Client: My binder covers a largely helical surface of 2-phosphoglycerate kinase from Thermococci, where arginines mingle with hydrophobic side chains.

The target sequence: MIIVTDSERKIRLPFSRGILTRSITLAGIDVGIAYAIATEVQKELEWKGKKSVTTEEIRELTYQKLLEKGLREEAKRYLFWRELRRRKVRLTVLLGGATGVGKSTIATELAFRLGIRSIIGTDTIREVMRKIIAKELLPDIHVSSFLAERVVKAPKNSDPLIYGFETQVKHVSVGIKAVLERARREGLNTLIEGIHVVPGFVEPREDEFMYVIAVPKKDYLIAHFYERARYSQRDAEKYVKHVDRIMRIQDYLVERAREHGIPVIENVELESTVSTILADMMKKLEEMGV

The starting minibinder, 93 residues long: SKFFKFIFKILFYDMELMEYYFEKNPNLKELLKELKKLMKKYKHKFFLSEKQEKEFEKELKEILKENLGNPEQIEEFLDILEEILDIYDEFNY

Backbone model:
Amino acid sequence: MIIVTDSERKIRLPFSRGILTRSITLAGIDVGIAYAIATEVQKELEWKGKKSVTTEEIRELTYQKLLEKGLREEAKRYLFWRELRRRKVRLTVLLGGATGVGKSTIATELAFRLGIRSIIGTDTIREVMRKIIAKELLPDIHVSSFLAERVVKAPKNSDPLIYGFETQVKHVSVGIKAVLERARREGLNTLIEGIHVVPGFVEPREDEFMYVIAVPKKDYLIAHFYERARYSQRDAEKYVKHVDRIMRIQDYLVERAREHGIPVIENVELESTVSTILADMMKKLEEMGV
Amino acid sequence: SKFFKFIFKILFYDMELMEYYFEKNPNLKELLKELKKLMKKYKHKFFLSEKQEKEFEKELKEILKENLGNPEQIEEFLDILEEILDIYDEFNY
């Protein structure tokens, strides 16, 4: 058993491939490859007969293994993220996107890699609000976002789907802003994800990172709804019959993102999506001098 | 659920820390054995589909129900998971 020590903390713990794998994945390396590299580090320390190593020795060995594999840019990213996390820089991530684009899965993976333990879904915020606020006062928060037009009278010459959606977003964004204000005030790491994270209704600070997640075709949404509902056909049909409405909301979100300079990330494959977001966050943090 | 996704990652990636903390706690030794059996089923599955996630969640809940018979054991289990997550935040390499 190899014991890891930290020169700044008096802690002695077993070498963890999980800790190292997470650090390597922040460099944009596929999790399977990252785990294999962590296993190589473990085996090399064992082969050398090491009973105890420092976190700095592990960092150096890992960096050299990345270089040996020709992963020069990833090696630089590994060092960047390791230093940023050692300094405990506050991170706030906001993920928008229509129903079924994969926001929750992306959010969980990002949060795990970044060490963000507070993930807040905007549908949870809406649920709390609808338990407190009567249906007669705010009927829009008591229905699905793509059905809000049924309970909100849109002005003449407006798109009723988008107007109803925006009405719900306006109300839910009050709760989103409250969560953001608390995170800023208390220095909390947080990730907020949901359809209500709409560019222009929620405005990230320069040190906060907002993305809109999209899919290239409605076929991806349909496949997702059927996959989720393989054990309950009733749920899939509920979403599939409204897929064109959901795609129209995606088109609106993408347009809002373009107007507000918010990156749109196409989600076809999870690892590529997460790697793209991490690379963009690193670029922006470097530009800020972080 | 985000809770079960994090538990899956800890169980899959970090059996070293799991063994370290659970072997020190005699109340949780049988739970560790059951968790190891569960994770053999998911070996080499770095990501779970929604179907696989629901299956994992159901199986994990059943194991916890059968092996955590009182509030003290439940609290000890949750405390260990929280400690491992704190280590992930504080102990970088």

Consultant: Every structure and outcome we discuss is computed, not measured. Replacements are always in the binder, and each variant is compared with the baseline, the best design so far.

Client: Do E82R, Y88F and Y93L together leave affinity intact?

Consultant: No, predicted affinity drops. In the binder's fourth helix, Arg82 gives up a salt bridge to target Arg117, and Phe88 loses touch with target Gly18 and Ile19. At the tail, Leu93 cannot repeat tyrosine's hydrogen bond to the target's Ser16 backbone. Any of these could contribute.

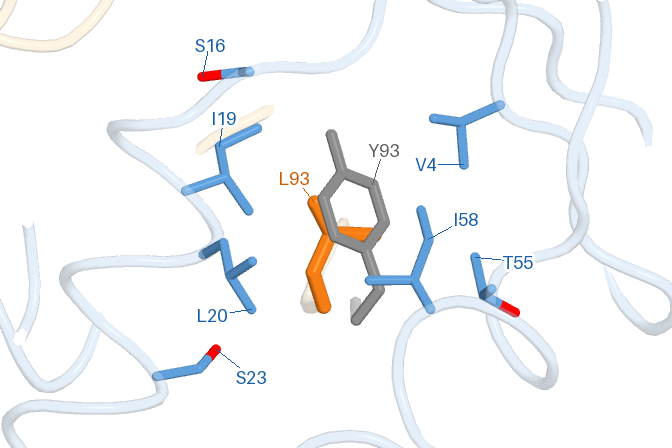
Y93L near target Val4, Ser16 and Ile19, with the old side chain gray, the new one orange and target residues blue. In every panel, a dashed line is a polar contact in that particular model; the description keeps to bonds found in a majority of the models.

Client: Is the combination of K5Y, F46Y and N92P neutral for binding?

Consultant: No, it's predicted to be beneficial, and becomes the baseline. In the first helix, Tyr5 keeps lysine's contact with target Thr108 and adds a hydrogen bond to Glu109. Loop residue Tyr46 still rests on target Val31 and Gly32. Pro92 trades asparagine's hydrogen bond to target Arg85 for a backbone bond to Arg86, and may stiffen the tail. The credit can't be divided.

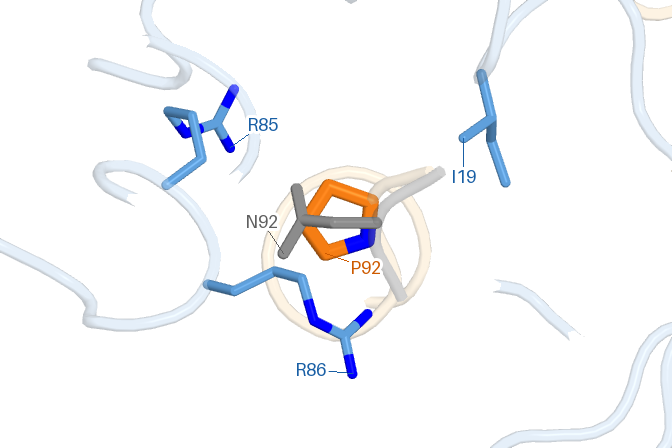
N92P beside target Ile19, Arg85 and Arg86.

Client: Pick the word for the Y88E variant's binding: stronger or weaker?

Consultant: Much weaker, in the prediction. The binder's Tyr88 lies against target Gly18, Ile19, Arg22 and Phe112. Glutamate forms a salt bridge with Arg22 but abandons Gly18 and Phe112, suggesting that a complementary charge can't replace the ring's broad packing.

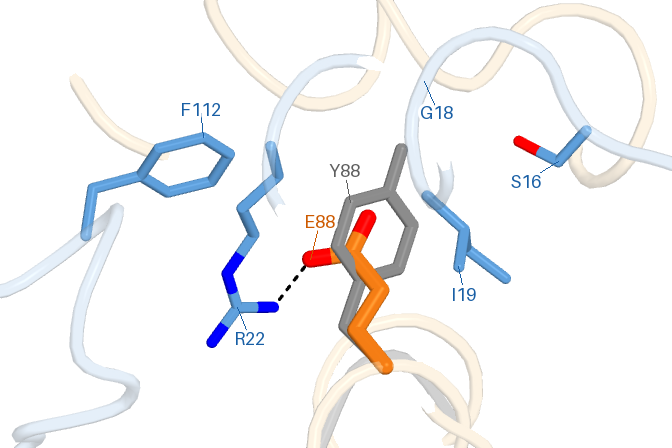
Y88E among target Gly18, Ile19, Arg22 and Phe112.

Client: Are L17M, E50D and Y93L harmful or helpful to the complex?

Consultant: Harmful together, by the model's estimate. Loop residue Met17 touches target Pro14 instead of Ser16, and the shorter Asp50, in the third helix, only grazes target Arg228. Leu93 loses target Val4, Phe15 and the Ser16 bond. That leucine is a recurring suspect, though never changed alone.

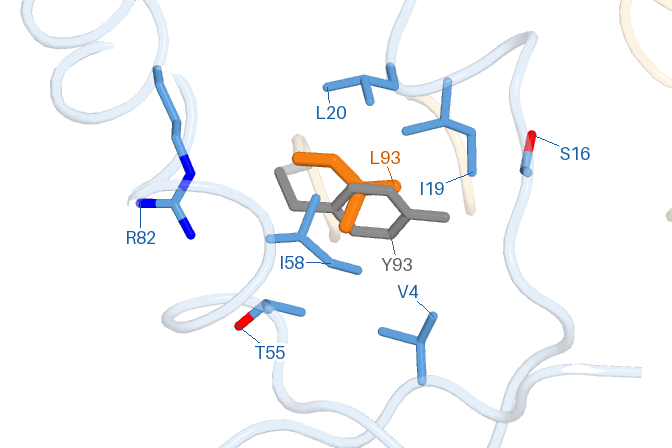
Y93L with target Val4, Ser16, Leu20 and Ile58.

Client: Does affinity survive Y93M on its own?

Consultant: No, computed affinity falls sharply. The binder's Tyr93 fills a pocket of target Val4, Phe15, Ile19, Leu20, Thr55 and Ile58. Methionine loses Phe15, Thr55 and the bond to Ser16, despite new backbone bonds. The pocket seems to prefer a rigid ring with a polar tip.

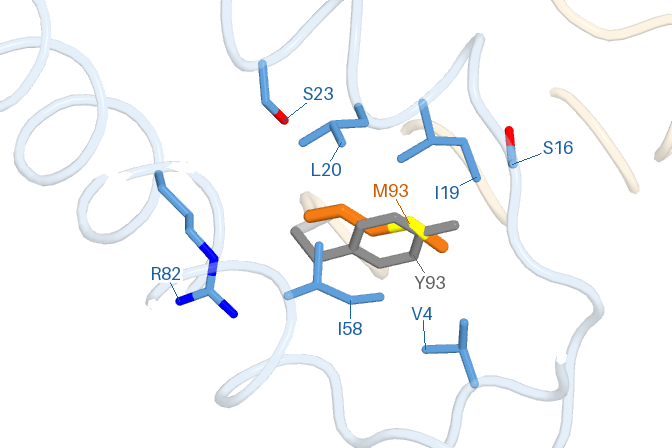
Y93M with target Val4, Ser16, Ile19, Leu20 and Ile58.

Client: Is L17H a neutral change?

Consultant: No, the prediction improves, so His17 joins the baseline. Leucine merely leans on target Ser16, whereas histidine packs against Met1 and Pro14 and hydrogen-bonds to the Phe15 backbone. A ring with polar nitrogens plausibly suits this target loop, though neighbouring contacts shift too.

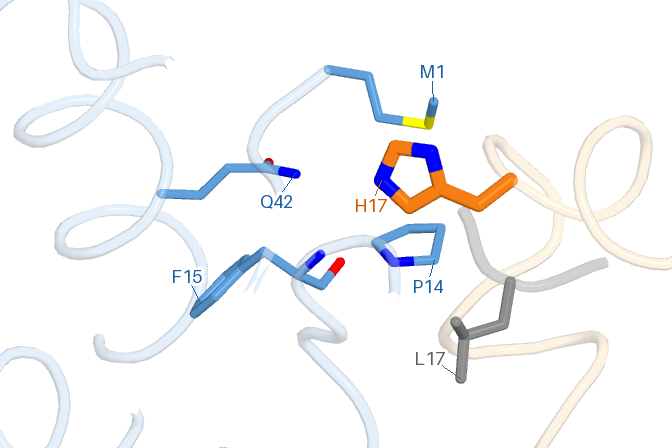
L17H near target Met1, Pro14 and Phe15, with the old binder overlaid on the new pose.

Client: Stronger or weaker binding with Y46I?

Consultant: Weaker, as modelled. The binder's Tyr46 spreads across target Val31, Gly32 and Tyr35, while isoleucine reaches only Val31. A flat ring probably covers the surface over a glycine better than a branched chain does. Binder Glu50 also loses its salt bridge to target Arg228.

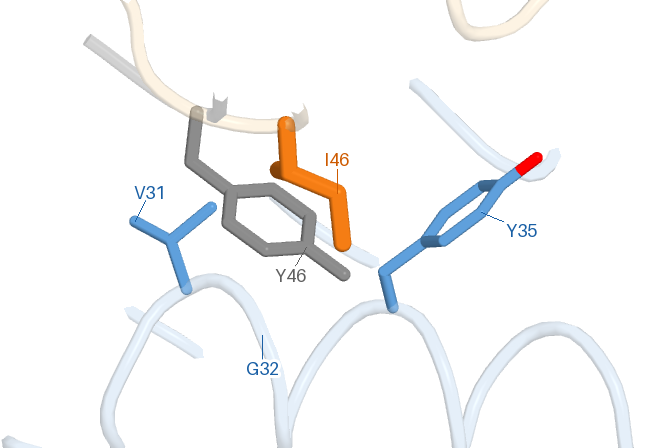
Y46I against target Val31, Gly32 and Tyr35.

Client: Does Y88R help or harm the complex?

Consultant: It's expected to do considerable harm. Arginine hydrogen-bonds to the target's Phe112 backbone, but loses tyrosine's packing on Gly18, Ile19 and Phe112 and its bond to Ser16. It also brings positive charge close to target Arg22. With either charge faring badly here, the missing ring is the likely common cause.

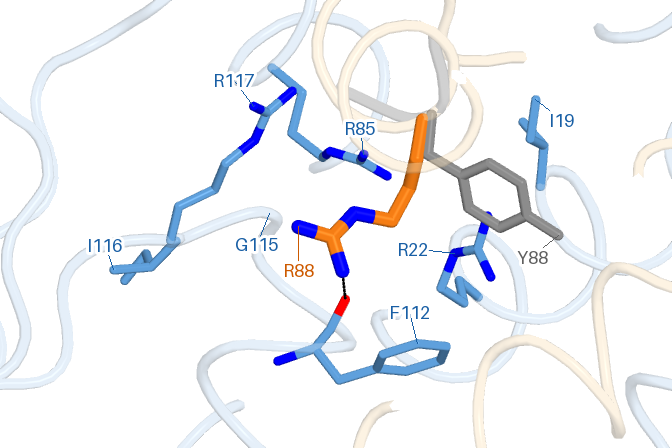
Y88R near target Ile19, Arg22 and Phe112.

Client: Is affinity preserved with K2V, F47L and E90A?

Consultant: No, modelled affinity declines. Val2 still touches target Ile119, and Leu47 keeps phenylalanine's partners, target Val31, Glu109, Leu270 and Glu271. Ala90 replaces a loosely engaged glutamate and makes a backbone bond to target Arg9. A few contacts fade elsewhere, but the replaced positions offer no clear explanation.

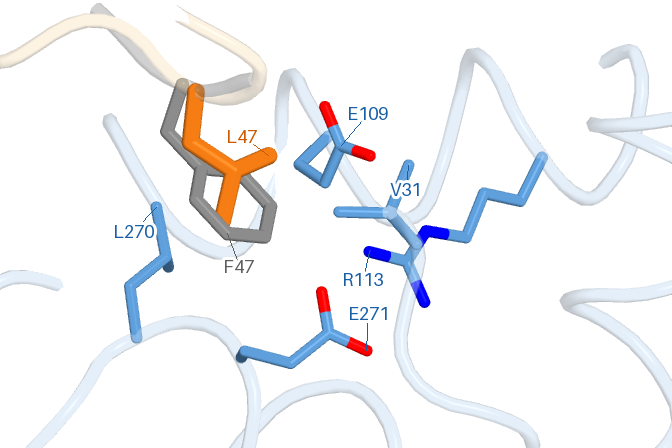
F47L among target Val31, Glu109, Leu270 and Glu271.

Client: Are F47Y, E55Q and F91L neutral as a set?

Consultant: No, they're predicted to be very detrimental. Tyr47 adds hydrogen bonds to target Arg113 and Glu271, while position 55 has no lasting target contact either way. In the tail, Leu91 leaves phenylalanine's place on target Arg9 and Ile11 for Arg22. That shift may be costly, but it isn't isolated.

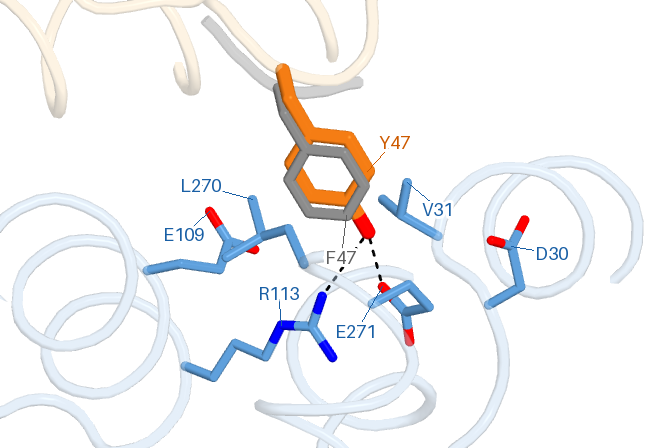
F47Y beside target Val31, Arg113 and Glu271.

Client: Which word fits K54V, stronger or weaker?

Consultant: Weaker is the prediction. In the third helix, valine packs against target Tyr231, which lysine only brushes. However, binder Glu50 also engages Tyr231 and loses its salt bridge with target Arg228. The exchange may be a poor one.

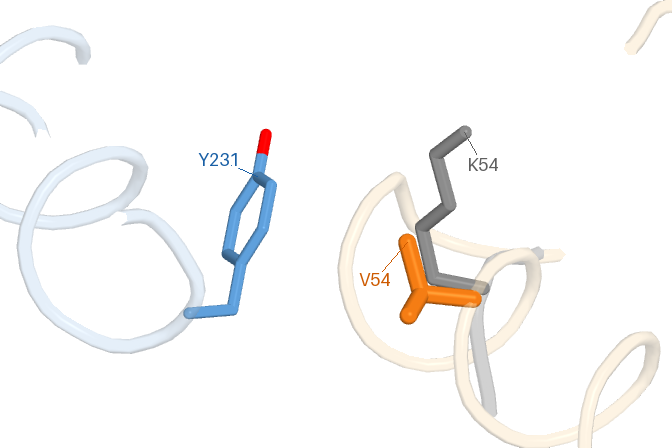
K54V next to target Tyr231.

Client: Are Y5F, I87D and E90D helpful or harmful?

Consultant: Very harmful, computationally. Phe5 packs more widely, but has no hydroxyl to bond with target Glu109. Asp87 puts a charge against hydrophobic target Leu13, where isoleucine sits in the baseline. Either could outweigh Asp90's new salt bridge to target Lys88.

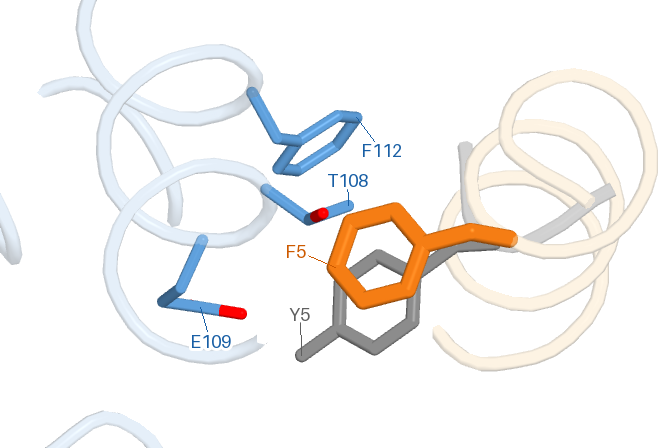
Y5F with target Thr108, Glu109 and Phe112.

Client: Do Y5F, K9R and L85V leave affinity intact?

Consultant: No, predicted affinity drops steeply. Arg9 keeps lysine's salt bridge to target Glu109, and Val85 keeps leucine's contact with target Arg117. Again Phe5 loses the Glu109 hydrogen bond, and binder Phe6 slips off target Ala111 and Arg117. This hints that the hydroxyl helps seat the first helix, without proving it.

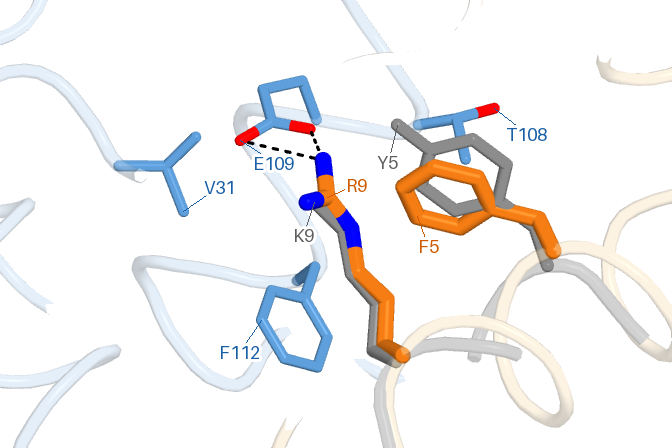
Y5F and K9R near target Thr108, Glu109 and Phe112.

Client: Is it neutral to combine D14Q, E82K and L85H?

Consultant: No, the modelled loss is large. Gln14 touches target Ile19 but gives up aspartate's hydrogen bonds to Ser16 and the Arg17 backbone. Lys82 loses the salt bridge to target Arg117, and His85 moves from Arg117 to Phe112. Several supports go at once, so no single cause stands out.

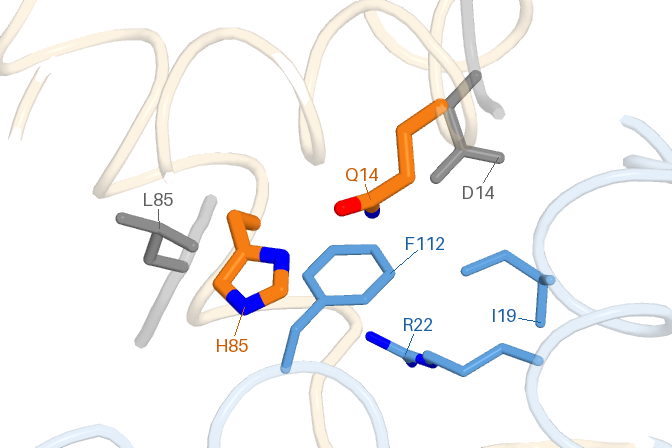
D14Q and L85H near target Ile19, Arg22 and Phe112, with the old binder overlaid on the new pose.

Client: Stronger or weaker with F8Y, K54N and F91Y?

Consultant: Far weaker, according to the prediction. Position 8 stays clear of the target, and Asn54 bonds to the target's Tyr231 backbone. Tyr91 keeps phenylalanine's packing on target Arg9 and Ile11 and adds a hydrogen bond to Arg9. These local gains don't explain the decline.

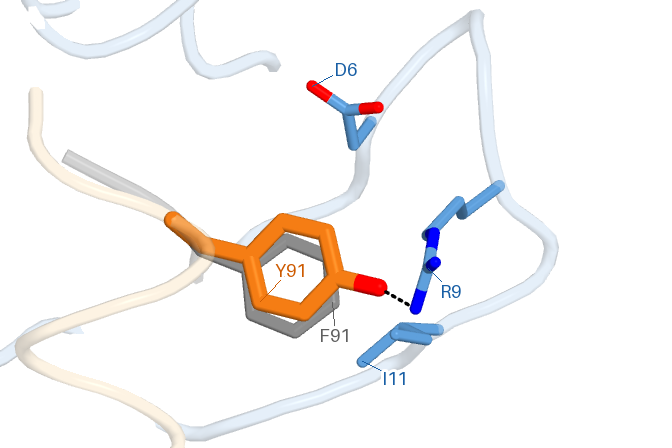
F91Y beside target Asp6, Arg9 and Ile11.

Client: Does E82G harm or help the complex?

Consultant: Neither; it's computed to be roughly neutral, and the baseline keeps Glu82. Glycine loses the salt bridge to target Arg117, but binder Asp86 and Asp89 also pair with that arginine and may suffice. So losing this bridge probably doesn't, by itself, explain the earlier variants with E82R or E82K.

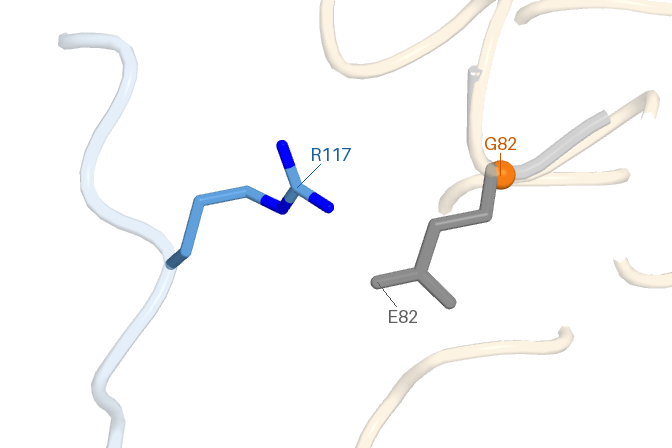
E82G near target Arg117.

Client: Does E16D leave affinity intact?

Consultant: Yes, predicted affinity is about the same, and the baseline keeps Glu16. The shorter aspartate in this loop retains the salt bridge to target Arg17 but loses the hydrogen bond to Gln42, which therefore looks dispensable.

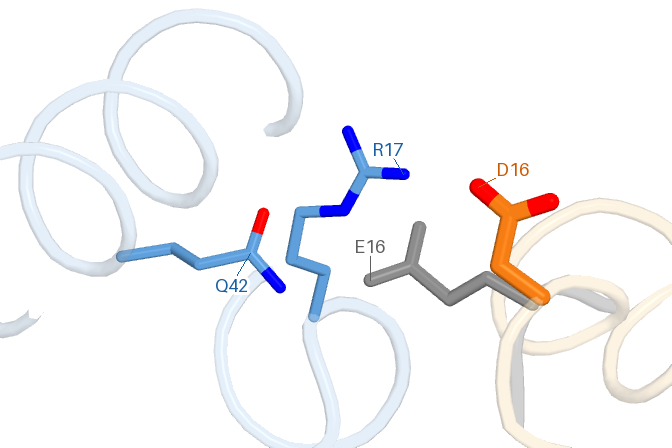
E16D with target Arg17 and Gln42.

Client: Which design comes out best overall?

Consultant: The one carrying K5Y, L17H, F46Y and N92P. It is predicted to bind better than the start, with a confidently modelled interface.

Its sequence: SKFFYFIFKILFYDMEHMEYYFEKNPNLKELLKELKKLMKKYKHKYFLSEKQEKEFEKELKEILKENLGNPEQIEEFLDILEEILDIYDEFPY

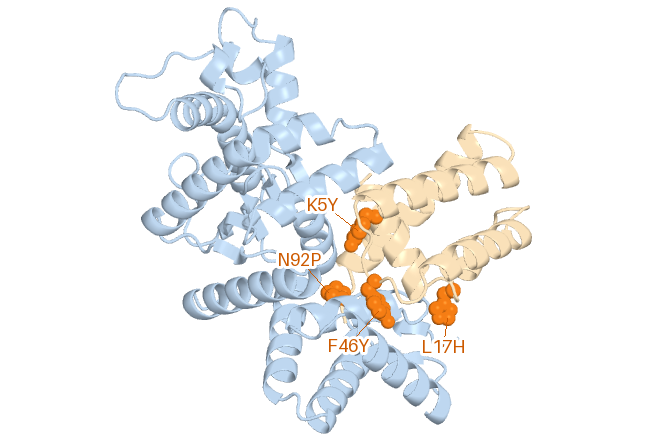
The final complex, with the target pale blue, the binder pale orange and side chains that differ from the start as orange spheres.

Client: What does this target want from a binder?

Consultant: The predictions favor rings at the main contacts. The clearest cases are binder Tyr88, against target Ile19, Arg22 and Phe112, and Tyr93, in the hydrophobic pocket with its bond to Ser16. Single replacements also support an aromatic at 46, over target Val31 and Gly32, and histidine at 17, along the target's Pro14 loop.

Evidence from combined replacements is less certain, but favors keeping binder Tyr5 for target Glu109, Asp14 for target Ser16, Phe47 and Phe91 for packing, and Pro92 in the tail. Acidic side chains face the target's arginines, with room for a shorter one at 16 or glycine at 82.

The predictions argue against a charge at binder position 88, methionine and probably leucine at 93, isoleucine at 46 and valine at 54. Here, an added hydrogen bond or salt bridge is not expected to make up for losing a well-seated ring.